Mutating a nanobody against the 2-O-methyltransferase NoeI

The target is the 2-O-methyltransferase NoeI from Bacteroidota, or possibly one domain of it: MNDKMLKRIIRKLKKYLGLIQVEQDLSVSGEVVLFDRNFSFHHKGSYLDTYSEIFNKQIYKFNPRSEKPIIIDCGANMGLSLLYFSLNYPNAKIFAFEPDNTVLPFLEKNIKSFGMKNVQLFKKAVWNNNEILKLYTDGGMGGSVVNNYNENQVPIEIEAIRLLDFIGDLHVDLLKMDIEGSEYGVIKDCESKLNQIDNLFVEYHSFIDREQKLDEILLLLKNNGFRYHLSQSYSRNSPFIDKDLVCESFDMAINIFAYK

The starting nanobody, numbered sequentially rather than by an antibody scheme: QVQLQESGGGLVQPGGSLRLSCAASGSISSLNTMGWYRQVPGKERELVATIFGGAPLDFADSARGRFTISRGNAKNTVYLQMNNLKPEDTAVYYCWSSDLSNDYEETWGQGTQVTVSS

Backbone model:
């Protein structure tokens, strides 16, 4: 009996005995009907988790102080956050940033499918400077830099915008920041304009190979008149002993809700 | 209503530089995108560069790396610094504004001629 056939038999027995849920391939792309429109996703597991956080738990819900709130969505991803904002704040002006070319086709399709007329999308990263970021990779994940001598690699170019400059004189009702590791540098650069922001959401990402900056972010927020609420987005079950990376390349993600 | 007035055009040799200025009259909101378009006779206007707040947003491929867009302290003036000019940069340059708070209403300047010739 080969291993493939044995695994099928075991799976059927576990399903019969109620010992496992039916496995699904959560890495697939696809579409779903959502609010009577097609929503496209690049990764089914990410869609399901993100939908639950945004729509079931409503983590981004806020009370706007103006009739036309300004929302800045840094890391719009496949657009579930944009859909939430568009549906719940139809008079808002929404500025969205997403640099990832693998996600952008899904995001653009969703903006069109739901007729999100109050969204302006920038295919740019938010950063602490206006520049083109170059990532050199030799098979590394997440854009790890591996320099082959003599520039034989074609870099991945990512346009970046200085968020401080973009904010300018705007009064921002909600700034959502989920940019996977650049949060401290960008928030620090924006310190002089934090007084222009009513509500600040930051998903802080901790990477095993980088210095943790959560304490510095919280101090910055405190010194600029914010109270904050923290909730875990991702953590290890037994942090003292579980040293392995569990989700992509980070060991913790913390949602920071900063308000005045 | 915003009104736009360009200045700084002229004749320059290849490799030279020019700085265009656009002065906005009236009150300009923080929700205005501003920028520059150019037009060669017989062709459509083409985007050169845009700015929102203090942040440069878009550049034509032909302008990237050679042109810089910036905003004055009072936000009523936008500058286009054009370096390493080439004959194909010869065009009428128009200042442009789009009011995001008023349905992206567009305003255009009258244009300033830039000629790159030896």
């Amino acid at each position: 009996m080969n291993d493939k056939m044995l695994k099928r038999i075991i799976r059927k027995l576990k399903k019969y005995l109620g010992l496992i849920q039916v496995e699904q391939d959560l890495s697939v792309s696809g579409e779903v009907v959502l609010f009577d429109r097609n929503f496209s996703f690049h990764h089914k597991g990410s869609y399901l988790d993100t939908y639950s956080e945004i729509f079931n738990k409503q983590i981004y819900k806020f009370n706007p102080r103006s009739e036309k709130p300004i929302i800045i969505d840094c890391g719009a991803n496949m657009g579930l956050s944009l859909l939430y904002f568009s549906l719940n704040y139809p008079n808002a002006k929404i500025f969205a940033f997403e640099p990832d070319n693998t996600v952008l086709p899904f995001l653009e399709k969703n903006i069109k499918s739901f007729g999100m007329k109050n969204v302006q999308l920038f295919k740019k990263a938010v950063w602490n400077n206006n520049e083109i970021l170059k990532l050199y990779t030799d098979g590394g994940m997440g854009g790890s830099v591996v320099n082959n001598y003599n520039e034989n690699q074609v870099p991945i170019e990512i346009e970046a915008i200085r968020l401080l400059d973009f904010i300018g004189d705007l009064h921002v009702d909600l700034l959502k920041m989920d940019i996977e590791g650049s949060e401290y540098g960008v928030i620090k650069d924006c310190e002089s304009k934090l007084n222009q922001i009513d509500n600040l959401f930051v998903e802080y990402h901790s990477f095993i190979d980088r210095e943790q900056k959560l304490d510095e972010i919280l101090l910055l927020l405190k010194n600029n008149g914010f109270r904050y609420h923290l909730s875990q987005s991702y953590s290890r079950n037994s942090p003292f002993i579980d040293k392995d990376l569990v989700c992509e390349s980070f060991d913790m993600a913390i949602n920071i809700f900063a308000y005045k | 209503q915003v009104q736009l007035q360009e200045s700084g055009g002229g004749l320059v040799q290849p490799g030279g530089s020019l700085r265009l200025s656009c002065a906005a009259s009236g009150s300009i909101s923080s929700l205005n995108t501003m920028g520059w378009y150019r037009q060669v006779p017989g062709k459509e206007r083409e985007l050169v560069a845009t700015i929102f707040g203090g942040a440069p947003l878009d550049f034509a491929d032909s302008a990237r790396g050679r042109f810089t867009i910036s905003r004055g302290n009072a936000k009523n003036t936008v500058y286009l610094q054009m370096n390493n000019l080439k004959p194909e940069d010869t065009a009428v340059y128009y200042c442009w504004s789009s009011d995001l708070s008023n349905d992206y209403e567009e305003t255009w300047g009258q244009g300033t001629q830039v000629t790159v010739s030896s």

Every structure and binding outcome described here comes from computational prediction, and none has been measured.

1. What happens when the nanobody's Leu100, in CDR3, is mutated to Arg? Result: The mutant is predicted to bind far worse than the starting design, which remains the baseline. Leu100 rests against the target's Phe95, whereas with Arg the nanobody cannot be placed reliably on the target. A likely reason is that a long, charged side chain is a poor substitute for leucine in this nonpolar contact.

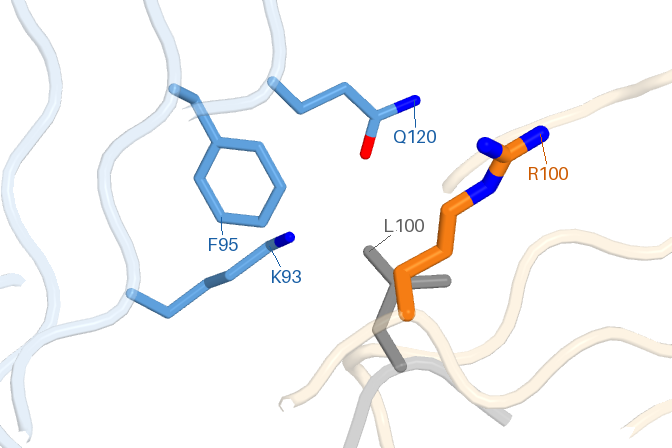
Leu100 to Arg, with the old side chain in gray, the new one in orange, and target residues Lys93, Phe95 and Gln120 in blue. Only one of the repeated predictions is pictured each time, with dashes for its possible hydrogen bonds; the description keeps to bonds found in a majority of the models.

2. How does mutating Gly54 to Ser, in CDR2, affect the nanobody? Result: Predicted binding is about the same, and the baseline keeps Gly. The backbone of Gly54 hydrogen-bonds to the backbone of the target's Asp165. Ser preserves that bond and adds some packing against Asp165, so there appears to be room for a small side chain, though it brings no clear benefit.

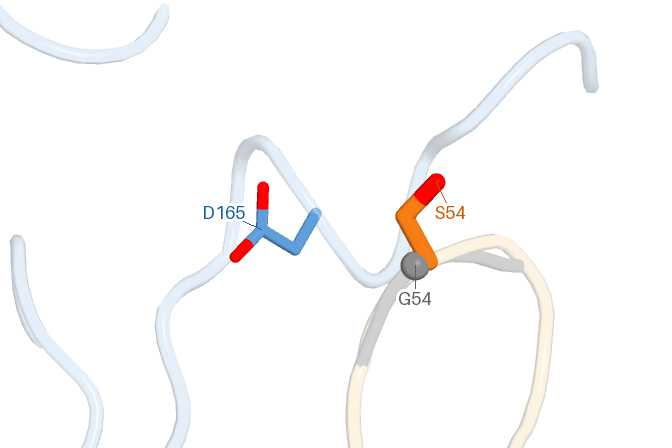
Gly54 to Ser, beside the target's Asp165.

3. What is the effect of mutating Leu57 to Phe in CDR2? Result: This is predicted to impair binding severely. Leu57 lies against the target's Phe122 and Phe166, and its backbone forms a hydrogen bond with the target's Lys124. The mutant yields no dependable model of the complex. Since Phe is also hydrophobic, the trouble is probably the size and shape of its rigid ring.

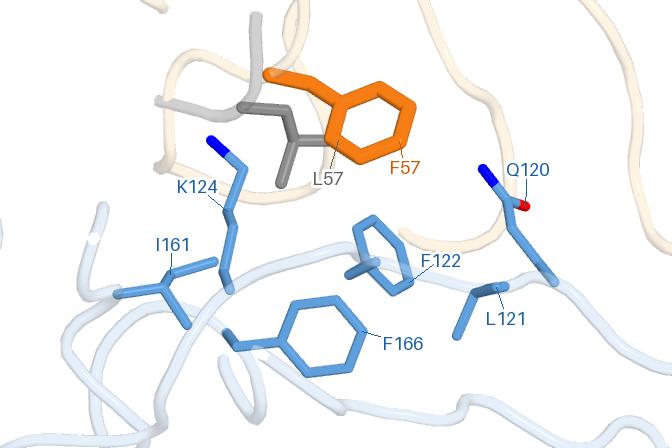
Leu57 to Phe, with target residues including Phe122, Lys124 and Phe166.

4. What follows from mutating Phe52 to Tyr, also in CDR2? Result: The nanobody is predicted to bind much worse. Phe52 sits in a hydrophobic patch formed by the target's Phe95, Phe166 and Leu170, and with Tyr the binding arrangement becomes uncertain. Tyr adds only a hydroxyl, which may crowd the patch or become buried without a hydrogen-bond partner.

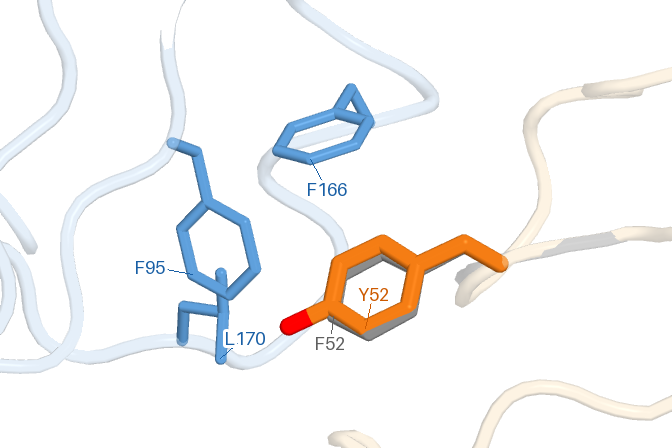
Phe52 to Tyr, overlaid on the baseline complex, with the target's Phe95, Phe166 and Leu170.

5. How does the nanobody fare with Phe52 to Val and Ala55 to Gly in CDR2, plus Leu100 to Val in CDR3? Result: Together they are predicted to impair binding greatly. In the baseline, Phe52 and Leu100 both touch the target's Phe95, while Ala55 meets its Ile161, Asp165 and Phe166. No convincing complex emerges for the mutant. Each mutation removes nonpolar surface, which plausibly loosens the packing, but this trial cannot divide the blame.

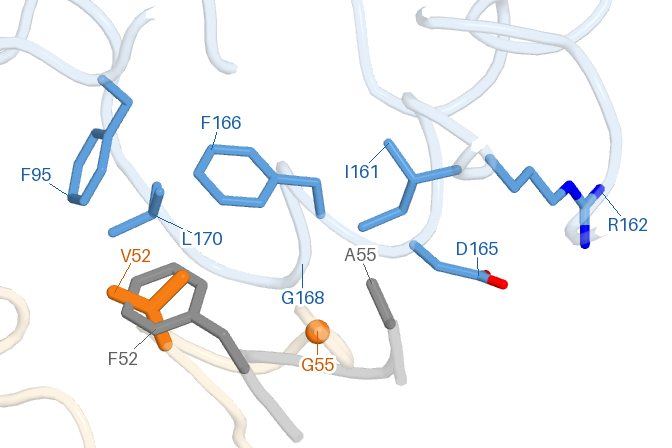
Phe52 to Val and Ala55 to Gly, with target residues including Phe95, Ile161, Phe166 and Leu170.

6. What does Ala55 to Gly do to the nanobody on its own? Result: This mutant is predicted to bind far worse. It lacks the methyl group that Ala55 presents to the target's Ile161, Asp165 and Phe166, and it has no well-defined position on the target. Lost packing, a more flexible CDR2, or both could be responsible. This mutation alone could explain the outcome of trial 5, though that does not clear the valines.

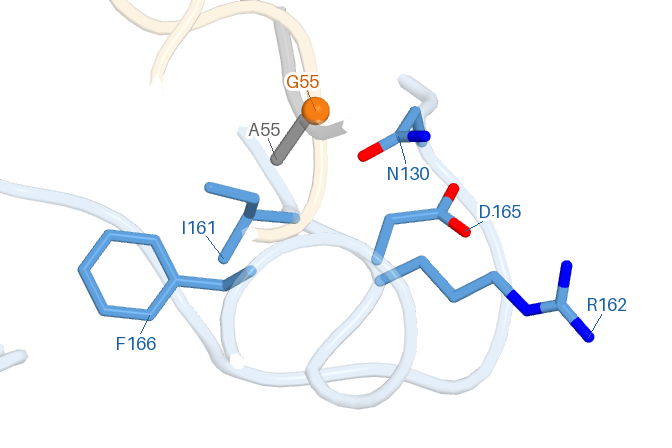
Ala55 to Gly, overlaid on the baseline complex, with target residues including Ile161, Asp165 and Phe166.

7. What comes of combining Ser30 to Pro in CDR1 with Phe52 to His and Gly54 to Ser in CDR2? Result: The combination is predicted to impair binding heavily. Ser30 originally touches the target's Asp169 and Phe52 occupies the hydrophobic patch, but the mutant's contacts cannot be assigned with confidence. Ser54 is neutral alone in trial 2, so suspicion falls on the more polar His, the backbone restriction of Pro, or both.

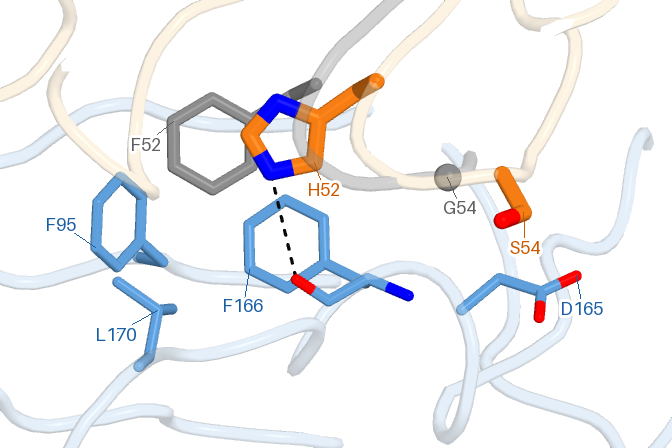
Phe52 to His and Gly54 to Ser, with the target's Phe95, Asp165, Phe166 and Leu170.

8. What if the nanobody's only mutation is Phe52 to Met? Result: It is predicted to bind much worse. The ring that meets the target's Phe95, Phe166 and Leu170 is gone, and no trustworthy complex is obtained. Met is hydrophobic but flexible and not aromatic. Taken with the Tyr, Val and His variants, this suggests that the patch prefers a flat, wholly nonpolar ring.

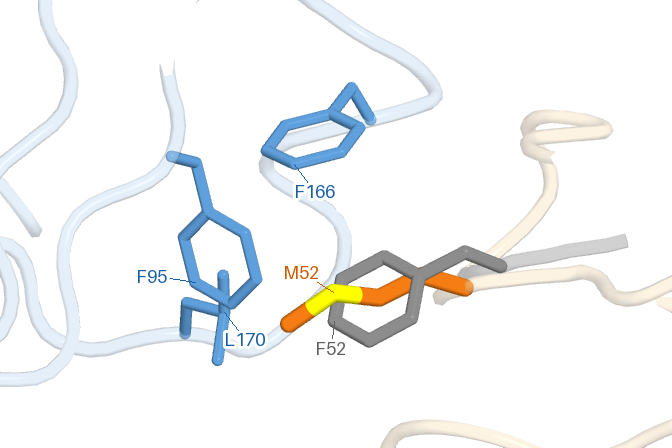
Phe52 to Met, with the target's Phe95, Phe166 and Leu170.

9. How do Ala55 to Tyr in CDR2, and Leu100 to Trp and Ser101 to Asp in CDR3, act together? Result: They are predicted to impair binding sharply. In the baseline, Ala55 fits against the target's Ile161, Asp165 and Phe166, Leu100 meets its Phe95, and Ser101 only grazes its Lys68. The mutant's placement is unresolved. The large rings may overfill spaces suited to Ala and Leu, although no mutation is isolated here and the new charge could also matter.

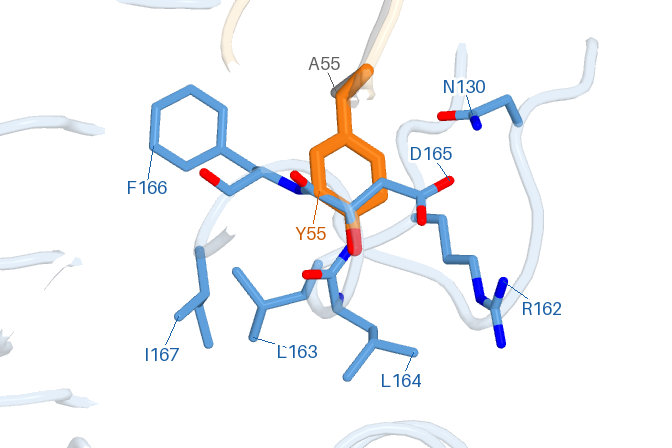
Ala55 to Tyr, overlaid on the baseline complex, with target residues including Asn130, Arg162, Asp165 and Phe166.

10. What is the effect of Glu105 to Ser in CDR3? Result: Binding is predicted to be essentially unchanged, and the mutation is not kept. Neither Glu nor Ser makes a lasting contact with the target, which probably explains why removing the charge matters so little.

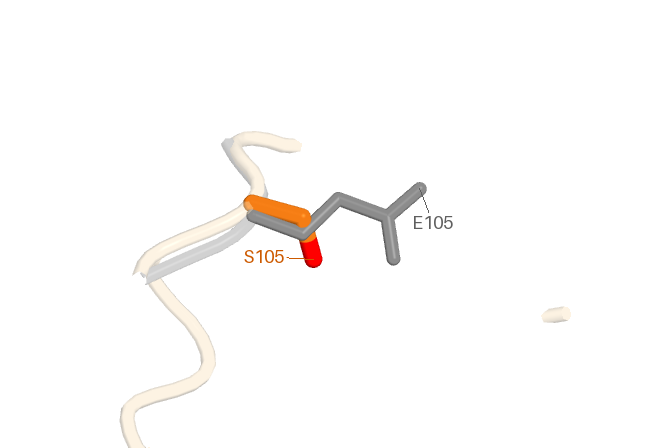
Glu105 to Ser, with no target residue near enough to be drawn.

11. What happens with Thr33 to Ile in CDR1, plus Ser98 to Glu and Glu105 to Ala in CDR3? Result: The mutant is predicted to bind about as well as the baseline, which is still the starting design. None of these positions engages the target consistently, before or after mutation. That fits a neutral outcome, although small opposing effects could be cancelling.

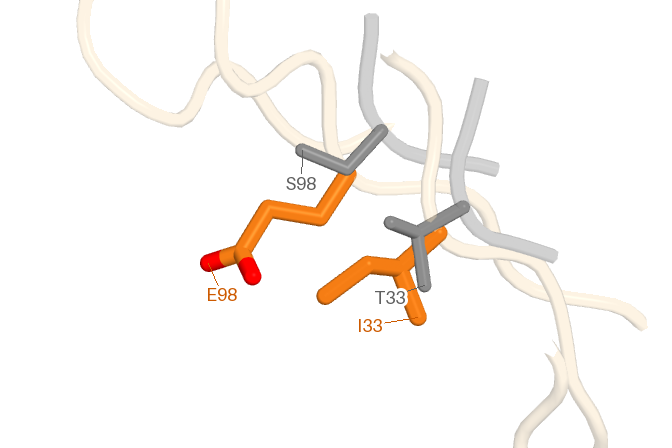
Thr33 to Ile and Ser98 to Glu, with no target residue within drawing range.

12. How does the nanobody respond to Gly53 to Asn in CDR2? Result: The mutation is predicted to improve binding, and it enters the baseline. Gly53 only brushes the target's Asp165, whereas Asn53 hydrogen-bonds to the backbone of the target's Phe166 and lies against its Gly168. The gain probably arises because a short amide side chain can pair with accessible backbone at the edge of the hydrophobic patch.

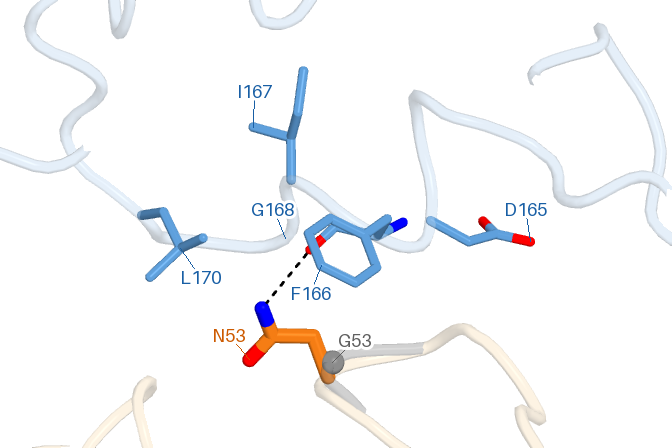
Gly53 to Asn, with the target's Asp165, Phe166, Ile167, Gly168 and Leu170.

13. With Asn53 in place, what does Ser98 to Gln in CDR3 do? Result: The mutant is predicted to bind better and becomes the baseline. Neither Ser98 nor Gln98 holds a persistent contact with the target, so direct contacts do not explain the gain. Elsewhere, the nanobody's Leu31 gains packing against the target's Lys93, and Asn53 gains a hydrogen bond to the backbone of the target's Ile167. The salt bridge from the nanobody's Lys75 to the target's Asp169 is lost. An indirect effect on how the loops sit is possible.

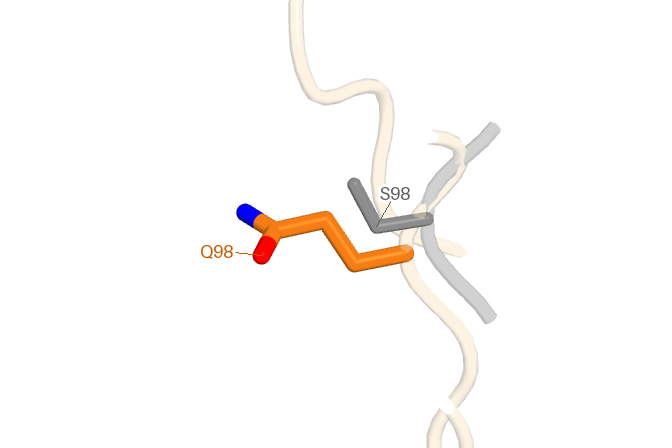
Ser98 to Gln, with no target residue close enough to appear.

14. What follows from adding Ser30 to Met and Thr33 to Ile in CDR1, along with Gly54 to Asn in CDR2? Result: The set is predicted to improve binding, and all three are kept. Ser30 only skims the target's Leu170 in this baseline, while the longer Met30 settles against both Asp169 and Leu170. Ile33 makes glancing contact with the target's Phe122, where Thr had no regular partner. Asn54 retains the backbone hydrogen bond to the target's Asp165 and also leans on that residue. The backbone of the nanobody's Leu100 gains a hydrogen bond to the target's Lys93. Wider nonpolar contact through Met30 is a plausible contributor, but no single mutation can be credited.

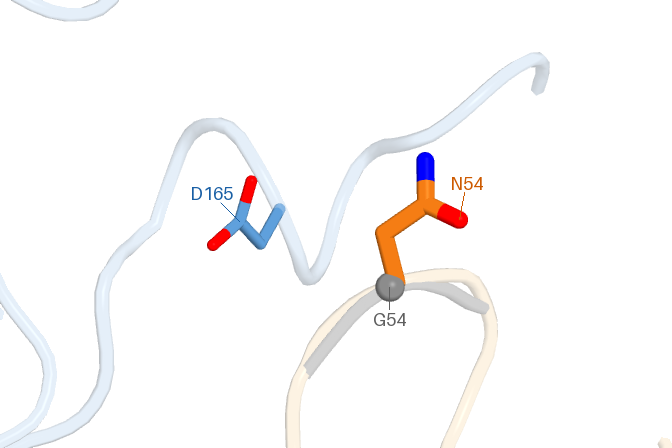
Gly54 to Asn, beside the target's Asp165.

The best design overall is the one from trial 14: QVQLQESGGGLVQPGGSLRLSCAASGSISMLNIMGWYRQVPGKERELVATIFNNAPLDFADSARGRFTISRGNAKNTVYLQMNNLKPEDTAVYYCWSQDLSNDYEETWGQGTQVTVSS

It carries Ser30 to Met, Thr33 to Ile, Gly53 to Asn, Gly54 to Asn and Ser98 to Gln. It is predicted to bind far better than the starting nanobody, and its interface is modelled with confidence.

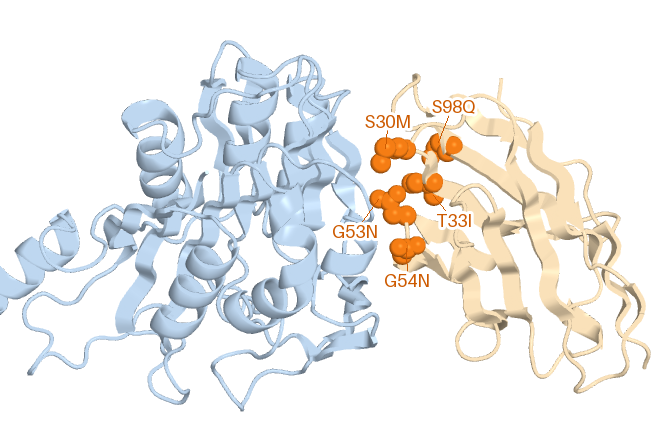
The whole final complex, with the target in pale blue, the nanobody in pale orange, and the side chains that differ from the start as orange spheres.

The predictions favor a binder that covers the target's Phe95, Phe122, Ile161, Phe166 and Leu170 with closely fitting nonpolar side chains. On this nanobody, that means the plain aromatic ring of Phe52, the methyl of Ala55, and leucines at 57 and 100, supported by Leu31.

Around that core, they favor an amide at nanobody position 53 that reaches the target's backbone. Position 54 keeps its backbone bond to the target's Asp165 as Gly, Ser or Asn. Met30, Ile33 and Asn54 are favored as a set, and Gln98 for reasons that remain unclear. In the final model, the nanobody's Asp58, Arg64 and Lys75 form salt bridges with the target's Lys124, Glu159 and Asp169 respectively, the last being present again, although Asp58 also lies near the like-charged Glu159. The nanobody's Tyr104 hydrogen-bonds to the target's Lys93 and the backbone of its Lys117. No trial tests these four nanobody residues.

The predictions argue against disturbing the core: adding a hydroxyl or removing the ring at 52, removing the methyl at 55, enlarging 57 to Phe, or placing Arg at 100. Bulky aromatics at 55 and 100 are also suspect, though they are tried only in combination.